# Side-chain edits in a minibinder against gammaretroviral core protein p15

The target is core protein p15 from Gammaretrovirus.

Target sequence: MGQTITTPLSLTLDHWSEVRARAHNQGVEVRKKKWITLCEAEWVMMNVGWPREGTFSLDNISQVEKKIFAPGPYGHPDQVPYITTWRSLATDPPSWVRPFLPPPKPPTSLPQPHSPQP

Starting binder sequence: SGGDDEEEEEDDKKFMRLLRRYLKKQRRRMRKFEKELKKMKKLSKKSPAARAKYLKDKAEFDAWEIEFAEEKALYKRLVKEIKARRQ

Predicted complex (target, then binder):
């Protein structure tokens, strides 16, 4: 039974009152059950590389946003409160998110070669 | 370990049910839009603006059908992986 592994999703659940407060500050409401369902199932099924355990990668968040904000019948307007709250945690990170942020991207004008690890 | 196995199996069943629910939702949305495309196709003969909108929406629907096929394939792969872990 050991210790559970900390994931981006489990972190947001451990700090749910702050997550909900961020949504309220943006004028929207989020529900815990739907937050879990979106992260673990619907965003995974959108087939954009979203991991079941969640992520704070702005690339992954942006790909989900493209699906959610798609025009007309292709969008998921009911999910806007959820992805925007998730983005706010990545762009204005509280102390409990900061250690789990992916490394910053290099500037776009100077592509960086990827060095192999020893 | 008996209690953990029951909880894990119940979680897997719930997860698979949520994946199927997503696919059903997508199918309903696509079927609804397909009905609208049929109406737009009739109207497309009446003006250049209606024709342009129909052709754009038709192309987007065809792309959506391809994406949905990929989502169905992803579902089958995820379900297979879940069942393999229970062996």
């Amino acid at each position: 039974m050991g210790q559970t592994i900390t994931t981006p999703l489990s972190l947001t659940l451990d700090h749910w009152s702050e997550v909900r407060a961020r949504a309220h500050n943006q004028g929207v409401e989020v529900r815990k059950k739907k937050w879990i369902t979106l992260c673990e199932a619907e965003w995974v099924m959108m087939n954009v590389g979203w991991p079941r355990e969640g992520t704070f990668s702005l690339d992954n968040i942006s790909q989900v946003e493209k699906k959610i904000f798609a025009p007309g019948p292709y969008g998921h307007p009911d999910q806007v409160p959820y992805i925007t709250t998730w983005r706010s945690l990545a762009t204005d990170p509280p102390s409990w998110v900061r250690p789990f942020l992916p490394p910053p991207k290099p500037p776009t004008s100077l592509p960086q070669p990827h060095s192999p690890q020893p | 370990s008996g209690g953990d196995d029951e909880e894990e199996e119940e979680d897997d069943k719930k997860f698979m049910r949520l994946l199927r629910r997503y696919l059903k939702k997508q199918r309903r949305r696509m079927r609804k839009f397909e009905k609208e495309l049929k109406k737009m196709k009739k109207l497309s003969k009446k003006s250049p603006a209606a024709r342009a909108k129909y052709l754009k929406d038709k192309a987007e629907f065809d792309a959506w059908e391809i994406e949905f096929a990929e989502e169905k394939a992803l579902y089958k792969r995820l379900v297979k992986e879940i069942k393999a872990r229970r062996q």

All structures and outcomes described here are computational predictions, not measurements.

1. Carrying D4A and L19G, the binder is predicted to bind better than the starting design. In its first helix, L19 lies against target A41 and M45, whereas glycine only grazes M45; position 4 has no stable contact either way. Removing bulk may let the helix settle, since binder D12 gains a salt bridge to target R52 and binder F15 reaches target V44. This mutant becomes the parent sequence.

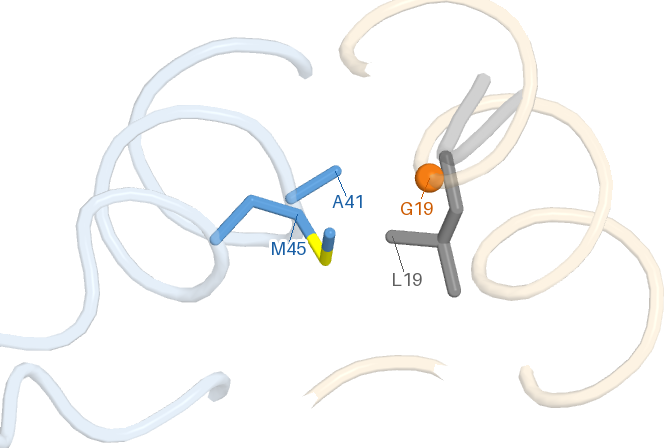
Binder edit L19G beside target A41 and M45, with the old side chain gray, the new one orange and target residues blue. In every panel, a dashed line is a polar contact in that particular model; a bond that most other predictions lack is treated as absent in the text.

2. Mutant E67K/E70M, modelled against the target, shows a large loss in affinity. In the parent sequence, E67 of the second helix forms a salt bridge with target K67, and E70 skims target N47. The mutant cannot be placed reliably, so repulsion between the two lysines is only a plausible explanation.

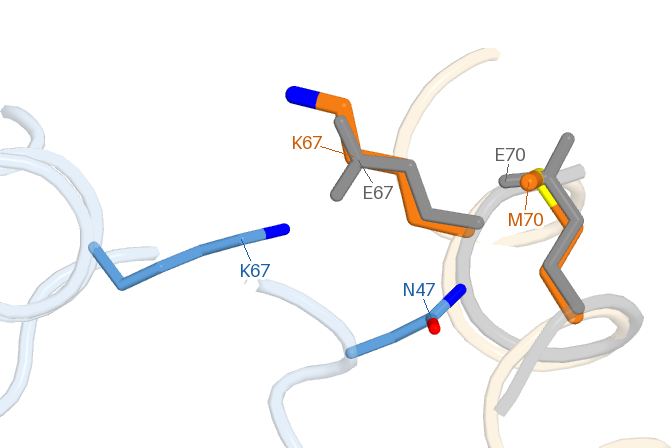
E67K and E70M with target N47 and K67.

3. The pair A4D and K25R roughly matches the parent sequence in predicted binding. Arginine preserves the salt bridge to target E42, and position 4 still has no lasting contact. That aspartate returns without evident cost suggests L19G drove the earlier gain. Neither edit is kept.

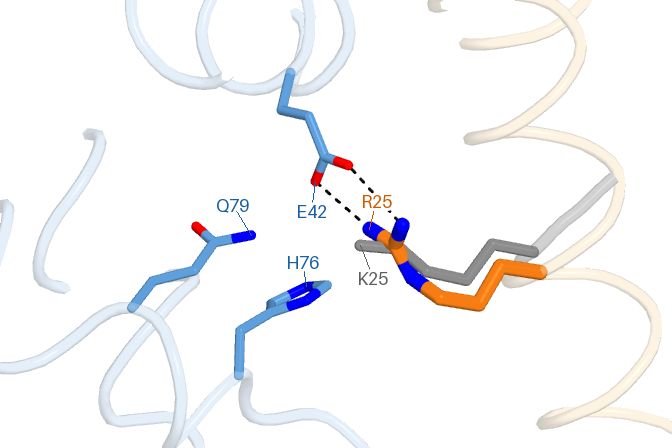
K25R with target E42, H76 and Q79.

4. With G19A and E60G, the binder improves on the parent sequence in predicted binding. Alanine's methyl group restores packing against target M45 with little bulk, while glycine in the second helix gives up most of E60's contact with target Y74. A snugger fit at M45 may be responsible, although the edits are not separated. Both pass into the new parent sequence.

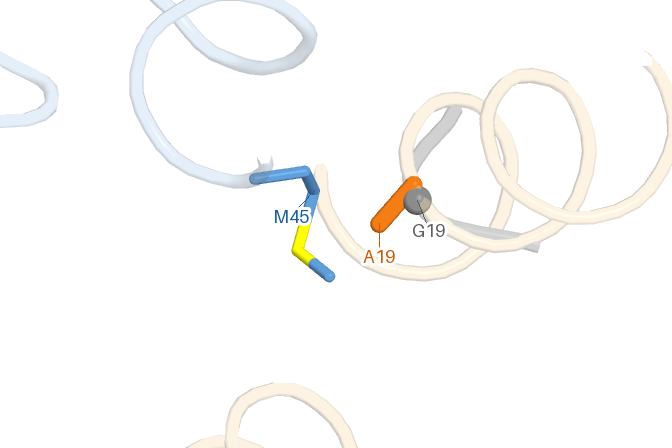
G19A with target M45.

5. Mutant F15I/G60Y suffers a large loss in computed affinity. Binder F15 spans target A41, V44 and R52, whereas the branched isoleucine meets E40 and R52, abandoning the two nonpolar residues. Tyrosine adds packing on target Y74, but binder Y75 leaves target M45. The lost hydrophobic contacts may outweigh the new ones.

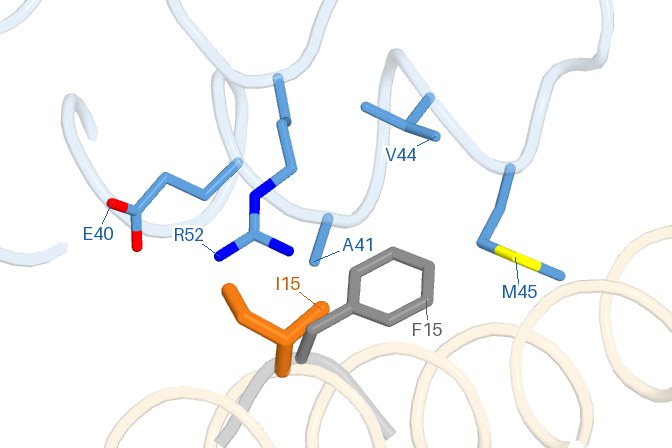
F15I with target E40, A41, V44, M45 and R52.

6. The combination of F15Y and E71M is predicted to underperform the parent sequence. Tyrosine retains target A41 and R52 but trades V44 for E40, perhaps because its hydroxyl prefers polar surroundings. Position 71 stays marginal, brushing target M45 and no longer M46. The salt bridge from binder K14 to target E40 also disappears.

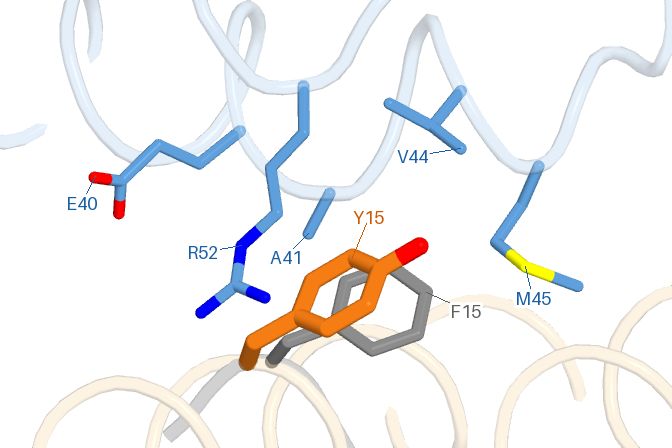
F15Y with target E40, A41, V44, M45 and R52.

7. Carrying D12E and W64V, the binder is impaired in predicted binding. Glutamate, despite its identical charge, does not keep D12's salt bridge to target R52. The broad ring of W64 covers target P73 and Y74, while valine reaches only Y74. Either loss could account for the decline.

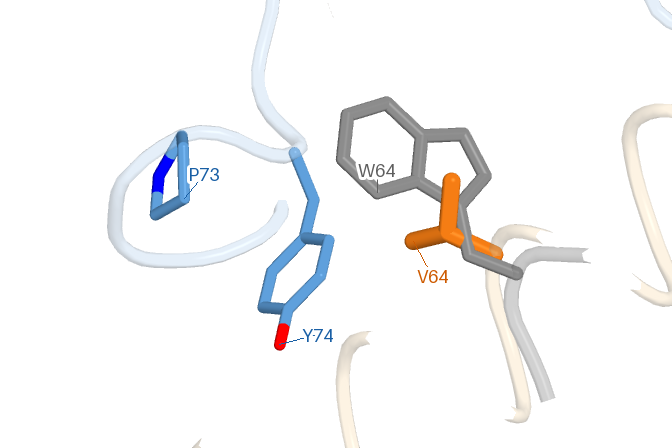
W64V with target P73 and Y74.

8. Mutant D11Q/K14R shows essentially no change in modelled affinity. Position 11 keeps its backbone hydrogen bond with target R52, and arginine takes over lysine's salt bridge to target E40. Both interactions apparently tolerate these related side chains, and the parent sequence stays as it is.

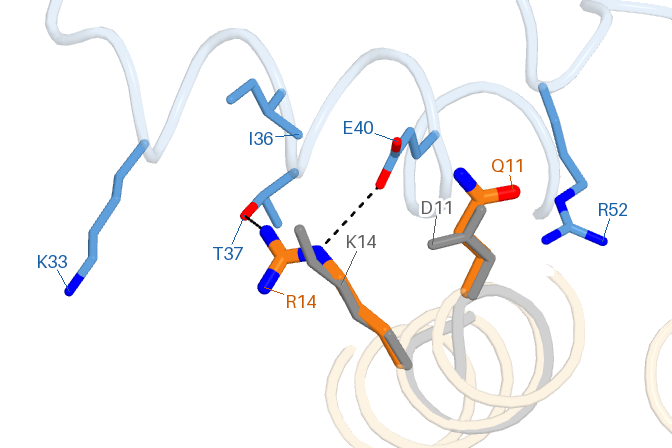
D11Q and K14R with target residues including E40 and R52.

9. Together, K25R and F33W are computed to bind about as well as the parent sequence, and are not adopted. Arginine again pairs with target E42. Tryptophan rests on target P73 just as phenylalanine does, so the larger ring finds no additional partner.

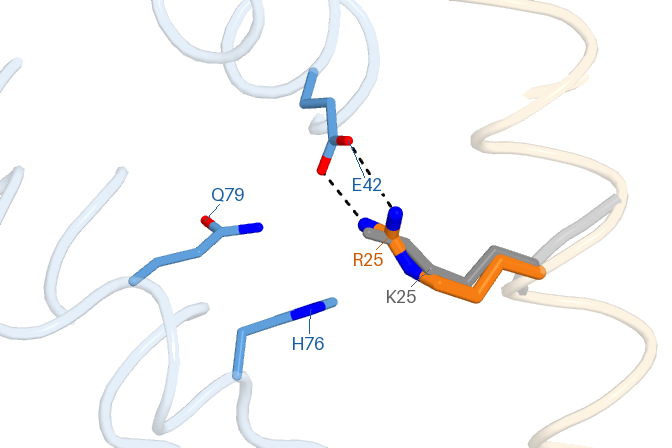
K25R beside target E42, H76 and Q79.

10. With R29L and L74K, the binder is severely impaired in predicted binding. Binder R29 hydrogen-bonds to a target loop, through the backbone of P73, Y74 and G75 and through H76; leucine has no side-chain donors and loses all of this. At binder position 74, lysine keeps target N47 but exchanges packing on M45 for a hydrogen bond to the V44 backbone. Releasing the loop is probably costly, though both edits may contribute.

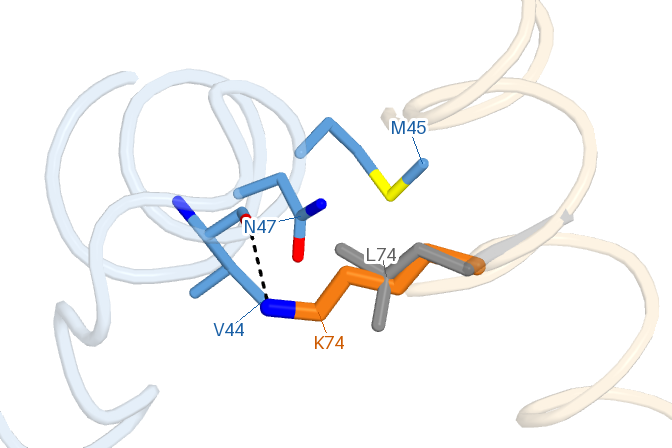
L74K with target V44, M45 and N47.

11. Mutant A19F/L74M shows a steep fall in predicted affinity. In the parent sequence, A19 and L74 both lie against target M45, and L74 also meets target N47. No dependable bound arrangement emerges for the mutant. Crowding by phenylalanine would fit the earlier benefit of shrinking position 19, but remains an inference.

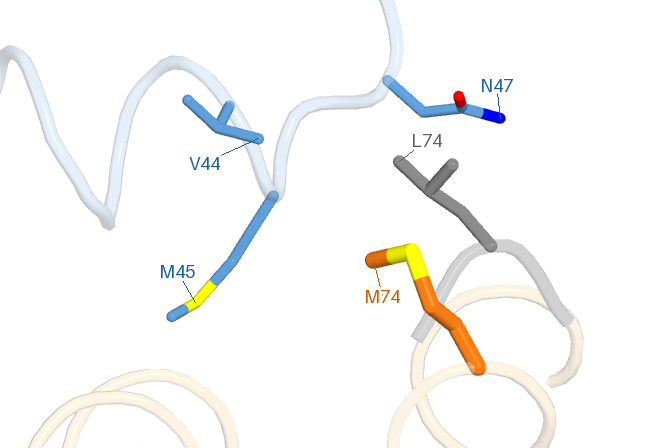
L74M with target V44, M45 and N47.

12. The edits L18H and R21H leave computed binding about level with the parent sequence. H18 keeps leucine's contact with target T37 but not A41, and H21 loses arginine's faint contact with T37. This edge of the interface seems tolerant, though neither edit is retained.

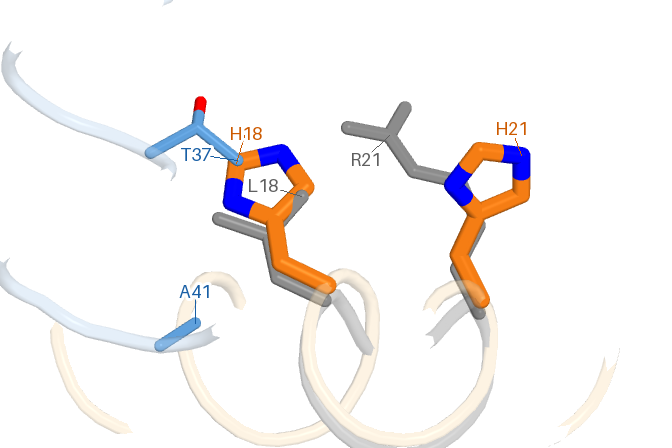
L18H and R21H with target T37 and A41.

13. Carrying A4D and E70Q, the binder is essentially unchanged in predicted binding. Position 4 again has no steady partner, and glutamine grazes target N47 as glutamate does. Charge at these sites appears to matter little, and the parent sequence stands.

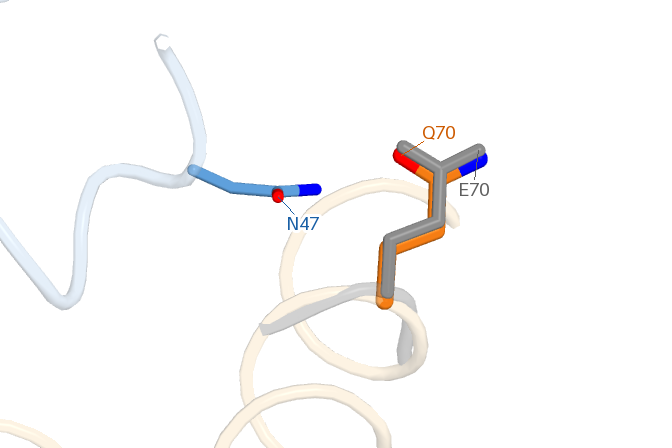
E70Q with target N47.

14. Mutant E67S/E71V, modelled against the target, loses affinity. Serine forfeits the salt bridge to target K67. Valine turns a light touch on target M45 into packing, but binder L23 loses M45 and binder Y22 loses target M46. As in mutant 2, a decline accompanies removal of the acid at position 67, suggesting that the charge pair matters.

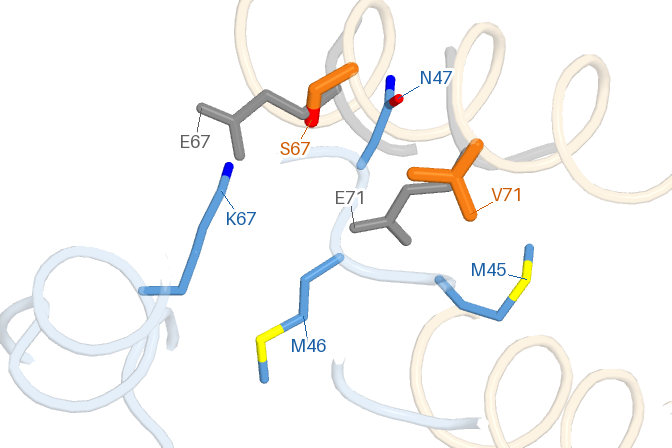
E67S and E71V with target M45, M46, N47 and K67.

15. The pair F61W and L74V falls short of the parent sequence in predicted binding. Either ring at position 61 only skims target Y74. The shorter valine keeps target N47 but no longer reaches M45, making it the likelier cause.

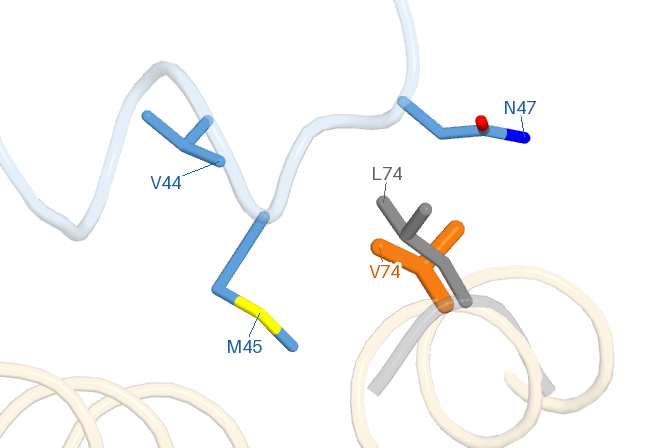
L74V with target V44, M45 and N47.

16. With F33M and E70T, the binder is expected to bind more weakly than the parent sequence. Methionine still lies on target P73, and threonine converts a glancing contact with target N47 into a hydrogen bond. These direct contacts do not explain the result, although binder W64 loses P73, hinting that F33 helps to position it.

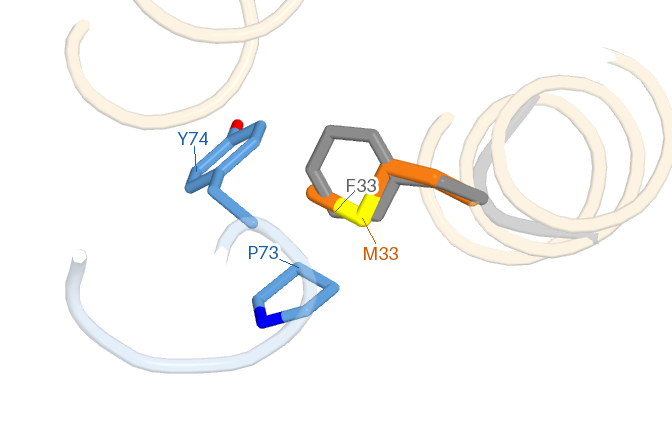
F33M with target P73 and Y74.

17. Mutant E7D/A19V shows a large loss in computed affinity. Position 7 has no stable contact in either form. Valine adds target A41 to alanine's contact with M45, yet binder L23 and Y75 both lose M45, and binder Y22 loses target M46. The branched side chain may act as a wedge, holding its neighbours off the methionines.

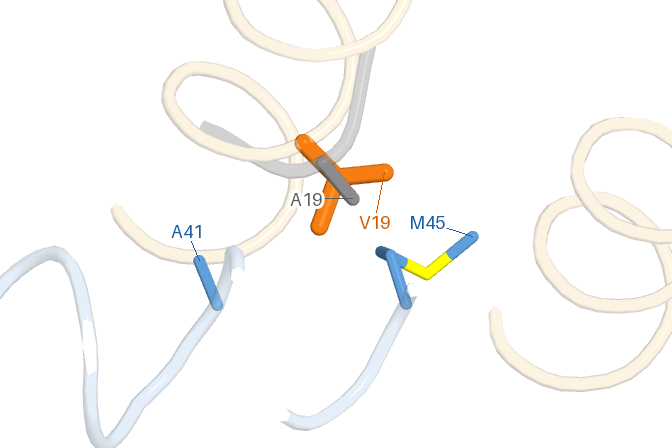
A19V with target A41 and M45.

18. The combination of K25Y and R29Q is predicted to underperform the parent sequence. Tyrosine drops the salt bridge to target E42. Glutamine, though able to donate hydrogen bonds, keeps none of arginine's to target P73 through H76. The loop may require arginine's reach and charged guanidinium group.

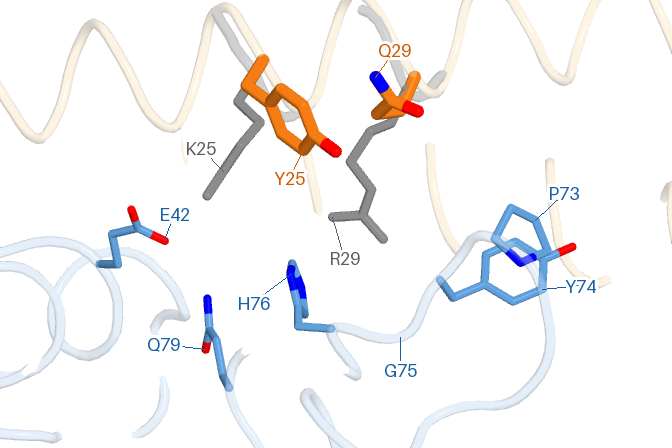
K25Y and R29Q with target E42, P73 through H76, and Q79.

19. Carrying K25G and F61Y, the binder is about unchanged in predicted binding, and the edits are not kept. Glycine loses the salt bridge to target E42. Y61 turns a slight contact with target Y74 into a backbone hydrogen bond, while binder R29 loses its own bond to that residue. Either the bridge is dispensable, which would implicate R29Q in the preceding mutant, or tyrosine compensates.

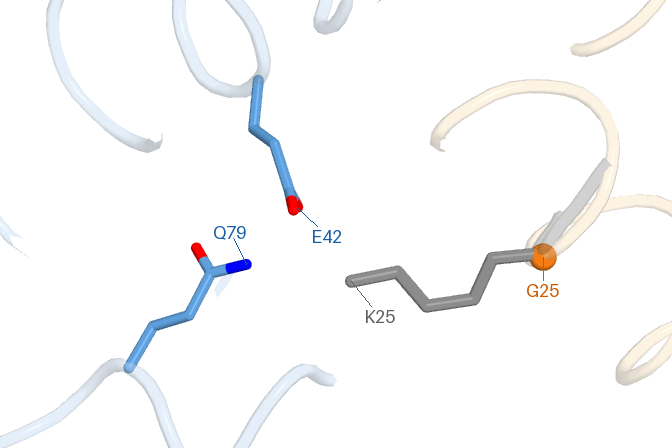
K25G with target E42 and Q79.

The best design overall is mutant 4, which differs from the start by D4A, L19A and E60G. It is predicted to bind better than the starting design, through a confidently modelled interface.

Final binder sequence: SGGADEEEEEDDKKFMRLARRYLKKQRRRMRKFEKELKKMKKLSKKSPAARAKYLKDKAGFDAWEIEFAEEKALYKRLVKEIKARRQ

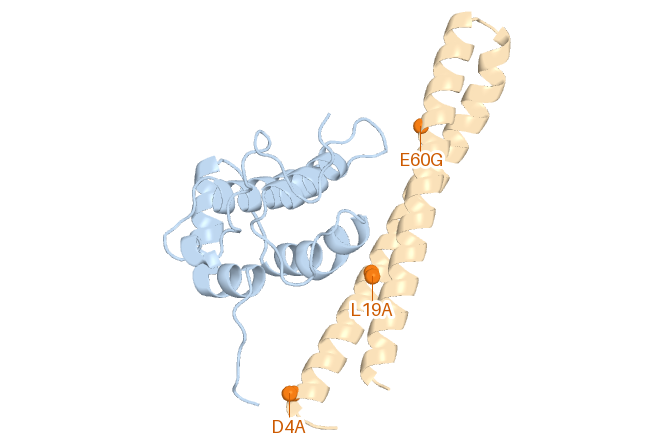
The whole final complex, with the target pale blue, the binder pale orange and the side chains that differ from the start as orange spheres.

The predictions favor a binder that fits closely around target M45, using a small residue at position 19, alanine in the best design, together with Y22, L23, L74 and Y75. Beside these, they favor phenylalanine at binder position 15, covering target A41, V44 and R52. The target loop from P73 to H76 appears best served by hydrogen bonds from binder R29 and the aromatic faces of F33 and W64. Binder E67 and D12 supply acids opposite target K67 and R52. Because the edits come in pairs, these individual assignments remain inferences.

Binder positions 4, 11, 14, 18, 21 and 25 appear to allow some variation. The predictions argue against bulky or branched residues at 19, replacing F15, R29 or L74, shrinking W64, and removing or reversing the charge at 67. They also disfavor gaining a local contact at the expense of the surrounding packing on target M45 and M46.